Target, the energy transducer TonB from Hymenobacter (possibly a single domain): MPVLQGGIVALRCLLYQNNQLGQPESGYPTGIVFVGFIIDTTGLVRDARILRGLHPALNTEALRLANLLNGRFMPARNNNRPVAVSFTLPVHFPALAPAGRKQQKRCASSFTANTR

Starting binder, a 123-residue nanobody numbered sequentially along the chain: QVQLQESGGGLVQAGGSLRLSCAASERISSRYSMGWFRQAPGREREFLAQIVGDLGSMYYAESVKDRTTISRDNAKNTVYLEMNNLNADDTGIYFCAARSDGFNLDFDGFDYWGQGTQVTVSS

Predicted starting complex, target first:
């Protein structure tokens, strides 16, 4: 199974902080876009595609967010061997904020260390 | 400690479908990632699918992704596995498993297992 660096908290933070359409806008529906991709045996994201769309602009943003995960996975392992897996990512519109102020502070810390 | 009970196994004709259920003894949606595994005779246990915590992201083994769906019903504390277009290679014991919520996507670390349910696919 893949291991995301920084775990589920990092995944939620990346999606929330980087979702350029994550705030309500006039004319866009609300809901969830499902993006499917493969995490290959080296941990790379491949073949990102919309499994269930909502609106063309939101679908494009969801694909962009999924591709930002590239390079952030360790390969999944089954019986101590790397395996490829399919991942289904729900991307919420509007974006789901991480629960509580402590997790929101952790989001800032998790990503600022990597940018400088 | 969560306890898991699988049901829905049995004899299925090739080309048919299965729908397995896994009832959990406590609330699962915010505390556990839930997975399904199977083991054919003489083979190692094989990962099939996982649904992760509150986020609800889903992982599927590549070999079965096109015909397999994991889902859950939080009101019933139940996780489901649906698999279509079965063949003889799908014969085996199917296990439900859980790991505590807290972030760990290391899939060698499922802590809680059901007893398993036999699925047999006839030609």
């Amino acid at each position: 199974m893949p291991v995301l660096q920084g775990g589920i908290v990092a995944l939620r933070c990346l999606l929330y902080q980087n979702n350029q359409l994550g705030q309500p806008e006039s004319g866009y529906p609300t809901g969830i876009v499902f993006v499917g991709f493969i995490i290959d045996t080296t941990g790379l994201v491949r073949d990102a595609r919309i499994l269930r769309g909502l609106h063309p602009a939101l679908n494009t943003e969801a694909l962009r967010l999924a591709n930002l995960l590239n390079g952030r996975f360790m390969p999944a392992r089954n019986n101590n061997r790397p395996v490829a897996v399919s991942f289904t990512l729900p991307v919420h519109f509007p974006a789901l904020a991480p629960a509580g102020r402590k997790q929101q502070k952790r989001c800032a810390s998790s990503f600022t260390a990597n940018t400088r | 400690q969560v306890q898991l009970q699988e049901s829905g196994g049995g004899l299925v004709q090739a080309g048919g479908s299965l729908r397995l259920s896994c009832a959990a003894s406590e609330r699962i949606s915010s505390r556990y990632s839930m997975g399904w595994f199977r083991q054919a005779p003489g083979r190692e246990r094989e990962f099939l699918a996982q649904i992760v915590g509150d986020l609800g992201s889903m992982y599927y083994a590549e070999s079965v992704k096109d015909r397999t769906t994991i889902s859950r019903d939080n009101a019933k504390n139940t996780v489901y596995l649906e698999m279509n277009n079965l063949n003889a290679d799908d014969t085996g014991i199917y296990f439900c498993a859980a790991r505590s919520d807290g972030f760990n996507l290391d899939f060698d670390g499922f802590d809680y297992w059901g007893q398993g349910t036999q699925v047999t696919v006839s030609s």

The site on the target included a strand (V85 to P90), the loop before it (F73 to A84) and a helical patch (I8, L11, R12). All structures and binding outcomes here were computed, not measured. Each variant was built on, and compared with, the best design so far, called the baseline.

Y59V changed CDR2 of the starting binder, which had no reliable pose from which to read contacts. With this substitution, predicted binding improved greatly, and the variant became the baseline. V59 packed against target V85 and F87, suggesting that a compact side chain fitted this hydrophobic surface better than a bulky ring.

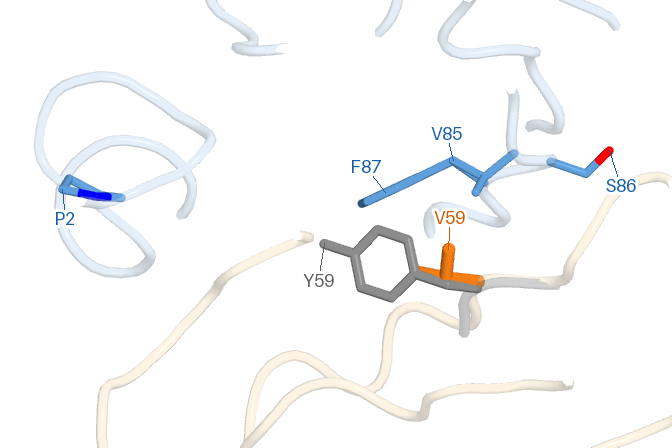
Y59V beside target V85, S86 and F87, with the old side chain gray, the new one orange and target residues blue. Here and below, any dashes link polar atoms that lie close in one sampled model; the discussion ignores those that don't recur across predictions.

S57R replaced a CDR2 serine that rested on target F87. It left predicted potency about equal, and was not kept. The arginine reached target I8, L11, F87 and P90 but also came close to target R12, so charge repulsion may have offset the extra packing.

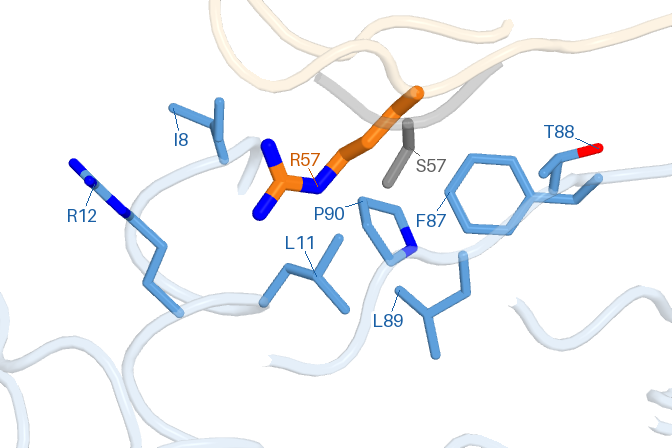
S57R with target I8, L11, R12, F87 and P90.

S57L/F107Y changed the same serine along with CDR3's F107, which packed on target A76 and V85 and shared a backbone hydrogen bond with target R77. The target was predicted to be bound worse than by the baseline, and the pair was dropped. L57 touched target F87 and L89, while Y107 lay against target N78, V83 and V85 without the R77 bond. Framework R45 and F47 also lost hydrogen bonds to the target loop. Disturbance of that loop was a plausible cause, though neither substitution was tested alone.

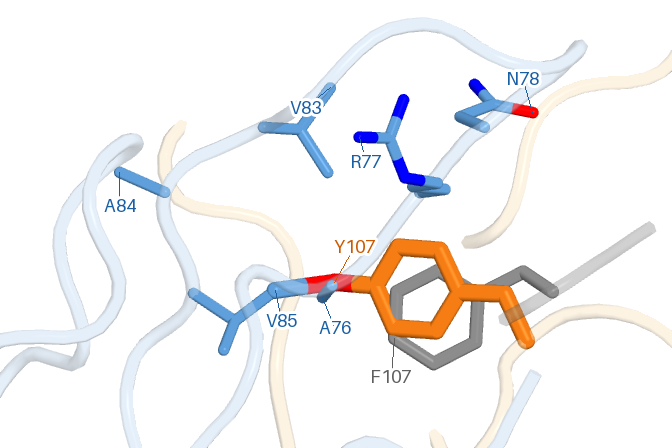
F107Y with target A76, R77, N78, V83 and V85.

V59K put lysine in place of the valine lying on target V85 and F87. The variant's modelled grip was far looser than before, and valine stayed. No reliable pose remained, perhaps because a long, positively charged side chain was hard to accommodate there.

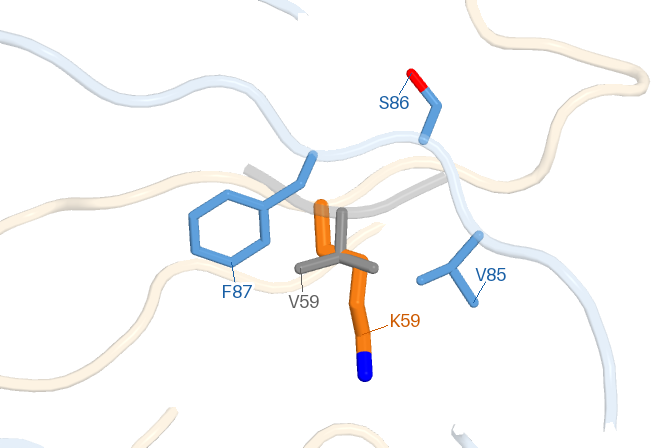
V59K with target V85, S86 and F87.

N104L replaced a CDR3 asparagine that only grazed target V3. Predicted binding went up, and this became the baseline. L104 packed on target I8, binder L105 gained target F87, and binder F107 added packing on target R77 and N78. Meanwhile, binder F103 left target I8, F73 and F87. CDR3 seemed to have resettled, with its leucines covering the hydrophobic surface.

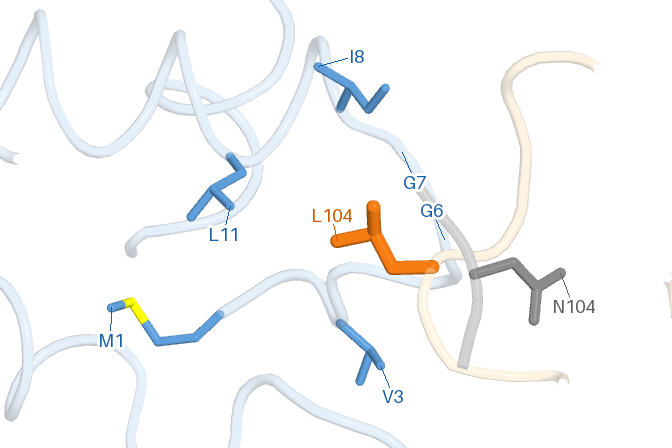
N104L with target V3, G7, I8 and L11.

D101E lengthened a CDR3 side chain that had no lasting contact with the target. Binding was predicted to be essentially untouched, and aspartate was retained. Glutamate found no steady partner either, consistent with a position outside the interface.

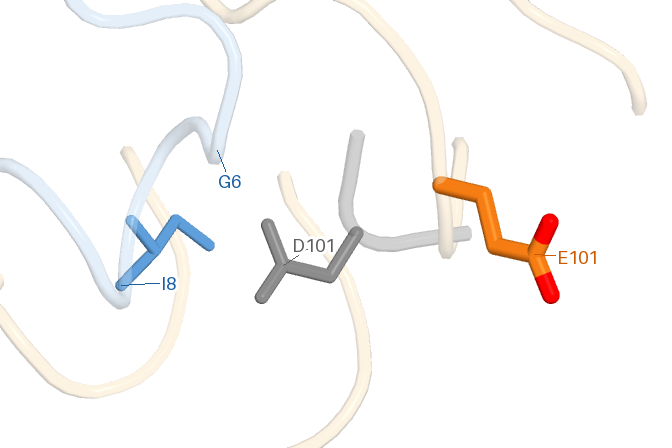
D101E near target G6 and I8.

G102A added a methyl group to a CDR3 glycine that brushed target G7 and I8. Computed binding held steady, so the baseline stood. Alanine only skimmed target Q5, G6 and G7, probably burying too little surface to matter.

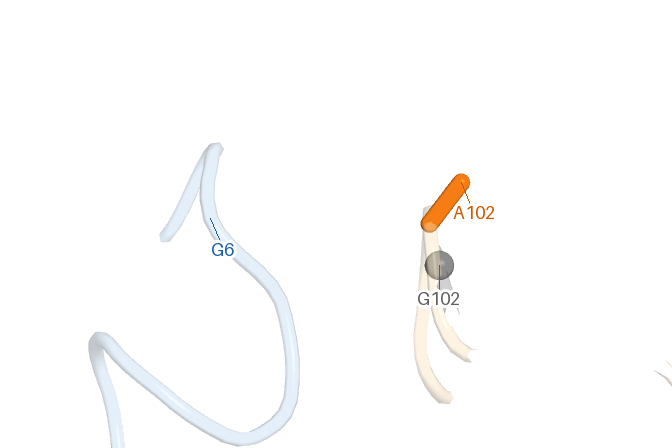
G102A near target G6.

V59Y/F107S changed two binder residues: V59, on target V85 and F87, and F107, on target A76, R77, N78, V83 and V85. The pair made the binder far less potent in the prediction and was discarded. The complex lost any dependable pose, echoing the starting design, which also had Y59. Removing the ring at 107 may have contributed as well.

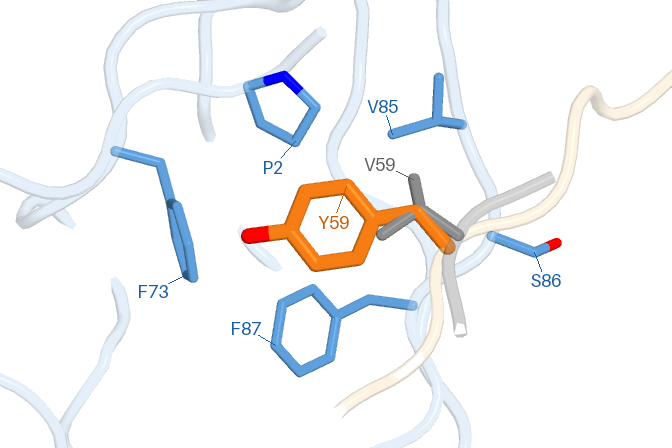
V59Y with target F73, V85, S86 and F87.

D54M replaced a CDR2 aspartate that formed a salt bridge with target R12. The target was expected to be bound about as well as by the baseline, which stayed in place. Methionine made only glancing contact with target I8. The salt bridge apparently added little, as is common when such pairs are exposed to water.

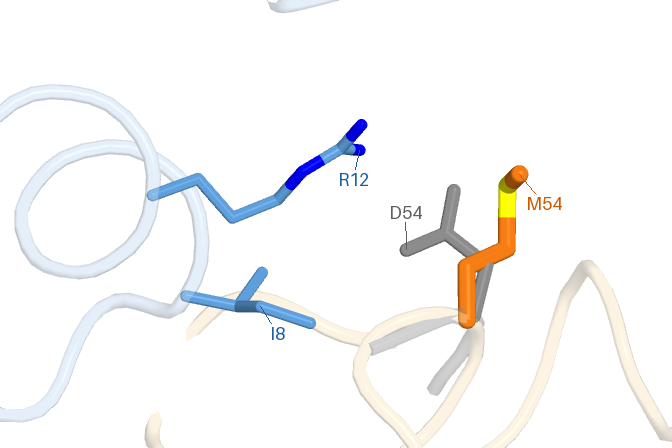
D54M with target I8 and R12.

M58Y changed a CDR2 residue that packed on target T88 and paired with its backbone. The predicted grip was no tighter or looser than before, and methionine was kept. Tyrosine preserved both interactions, suggesting that the backbone pairing mattered more than the side chain's identity.

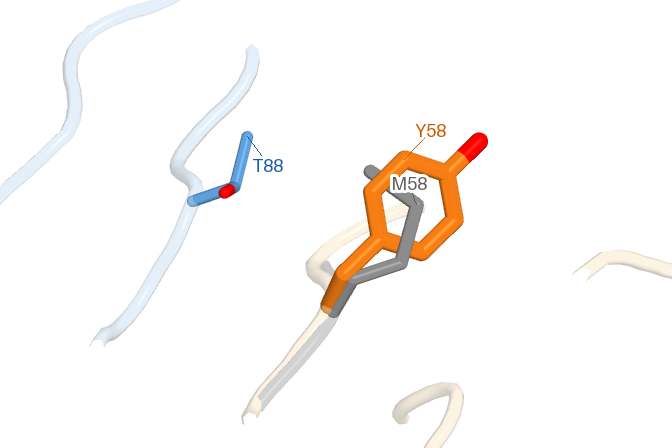
M58Y with target T88.

F107M replaced the ring that spanned target A76, R77, N78, V83 and V85. Modelled binding stayed put, as did the baseline. Methionine packed only on target R77 and N78 but kept the backbone hydrogen bond to R77. A flexible nonpolar side chain that preserved this bond seemed sufficient.

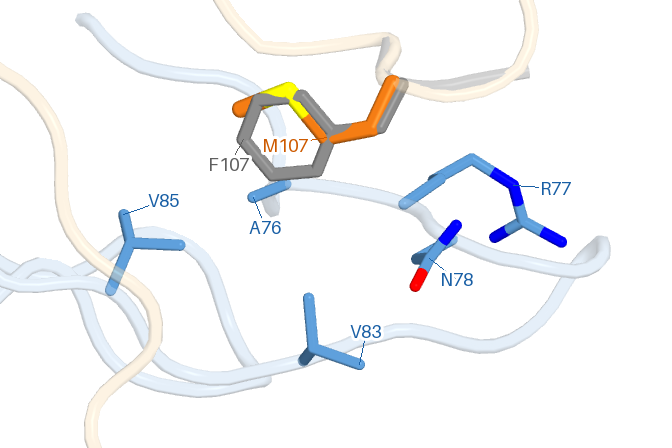
F107M with target A76, R77, N78, V83 and V85.

L55V/L104Q changed two binder leucines, L55 on target L11 and L104 on target I8. Binding was predicted to be compromised, and neither substitution was carried forward. V55 packed on target I8 and R12, whereas Q104 had no stable contact. Binder L105 lost target F87, F107 lost target V83, and E62 lost its backbone bond to target A84. A polar residue at 104 may have unsettled CDR3, as the earlier asparagine would suggest, but L55V could have shared the cost.

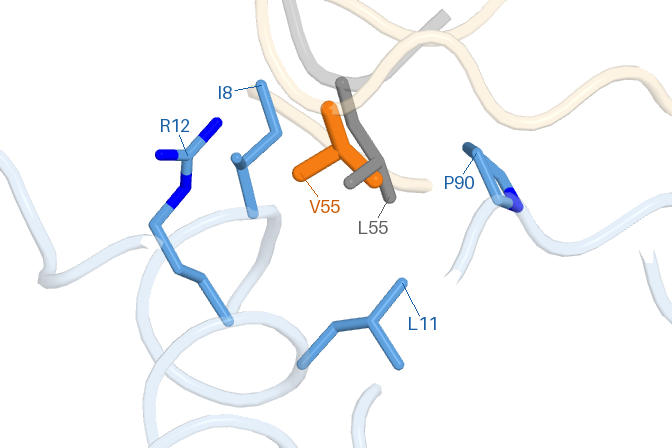
L55V with target I8, L11, R12 and P90.

L104V shortened the leucine that packed on target I8. Predicted binding held roughly level, and leucine remained. Valine merely brushed target L4, and binder E62 again lost its backbone bond to target A84. The contacts did not explain this tolerance, although nonpolar character at 104 may have counted for more than touching I8.

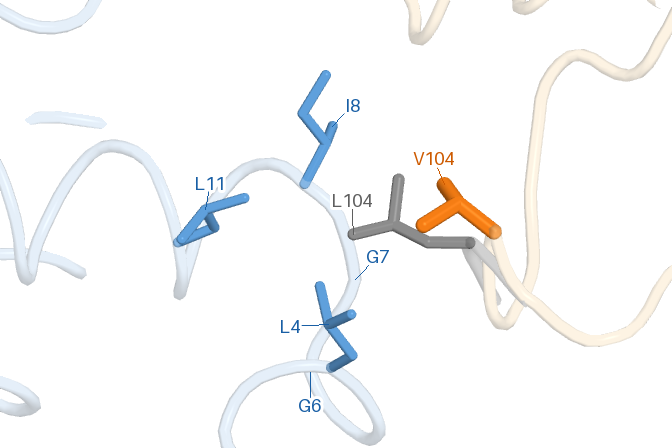
L104V with target L4, G7, I8 and L11.

G102E placed an acid at the glycine that lightly touched target G7 and I8. Computed potency was about equal to the baseline's, and it was not adopted. E102 formed a backbone hydrogen bond with target I8 and a salt bridge with target R106. The cost of ordering flexible, hydrated groups may have cancelled these gains.

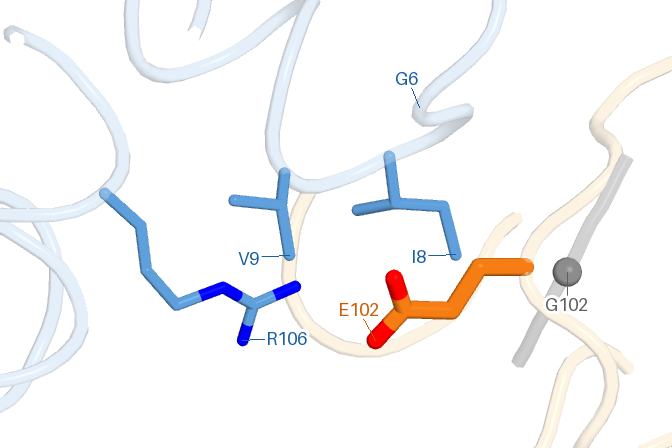
G102E with target G6, I8, V9 and R106.

V59E/F103Y changed the valine on target V85 and F87 together with the CDR3 phenylalanine, which by then lay on target Q5 and M74. The target was predicted to be bound about as well as before, so the baseline was unchanged. E59 still packed on V85 and F87, while Y103 only grazed target Q5, G6 and G7. Binder S57 and E62 lost hydrogen bonds to the target backbone. Position 59 could therefore accept a charge, at least in this pairing, so lysine's earlier result may have reflected its length or positive sign.

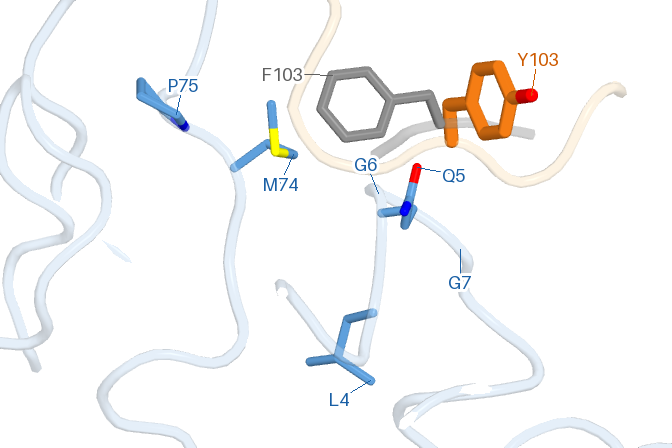
F103Y with target Q5, G6, G7 and M74.

S57L/F103S replaced binder S57, which touched target F87 and hydrogen-bonded to the backbone of target T88, and binder F103, on target Q5 and M74. The modelled grip was tighter than before, and the variant became the baseline. L57 packed on target F87 and L89, S103 had no persistent contact, and binder E62 lost some contact with target V85 and S86. Leucine may have covered the strand better, or the smaller residue may have let CDR3 settle. Neither could be credited alone, especially as S57L had also appeared in a pair that fared worse.

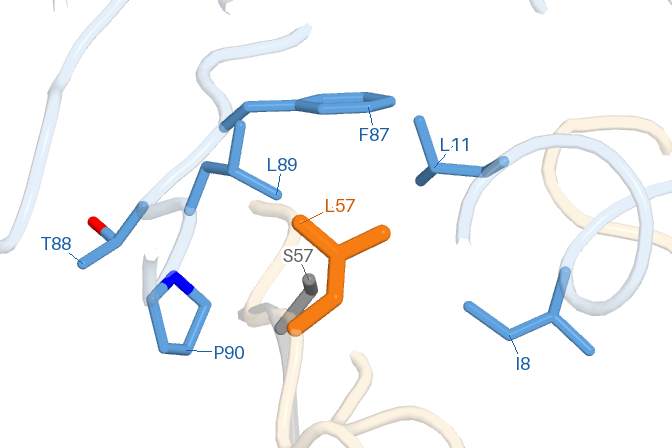
S57L with target I8, L11, F87, T88 and L89.

This was the best design overall. It carried S57L/Y59V/F103S/N104L, had a confidently modelled interface, and was predicted to bind far better than the start.

Final binder: QVQLQESGGGLVQAGGSLRLSCAASERISSRYSMGWFRQAPGREREFLAQIVGDLGLMVYAESVKDRTTISRDNAKNTVYLEMNNLNADDTGIYFCAARSDGSLLDFDGFDYWGQGTQVTVSS

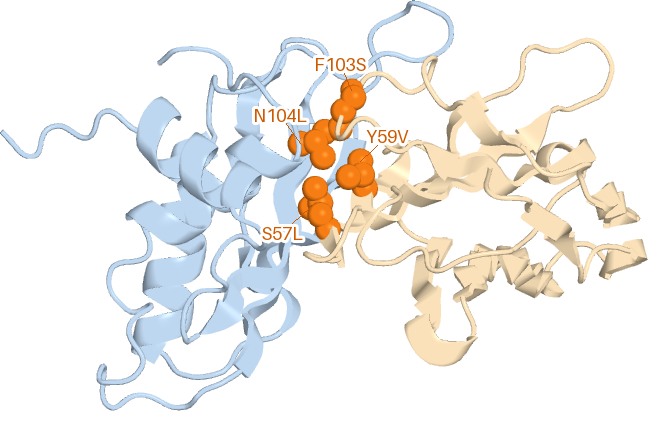
The whole final complex, with the target pale blue, the binder pale orange and side chains that differ from the start shown as orange spheres.

Overall, the predictions favored a binder that paired with the target's strand and covered the hydrophobic surface beside it. Binder M58, Y60 and E62 made backbone bonds to target T88, S86 and A84, while V59 and L57 covered target V85, F87 and L89. Compact valine at 59 gave the clearest gain, and leucine at 57 was favored together with serine at 103.

In CDR3, the predictions favored nonpolar side chains at 104 (leucine or valine) and 107 (phenylalanine or methionine). In the final model, L104 sat on target I8, L11 and F73, and L105 on target F73, A76 and F87. Both L105 and F107 bonded to the backbone of target R77, while binder E44, R45, F47 and D108 held target N78 to R81 through polar contacts.

The substitutions tried at binder 54, 58, 101 and 102 made little predicted difference, and salt bridges made or broken there changed little. The predictions argued against lysine or tyrosine at 59 and polar amides at 104, and less firmly against tyrosine or serine at 107, which were tested only in pairs.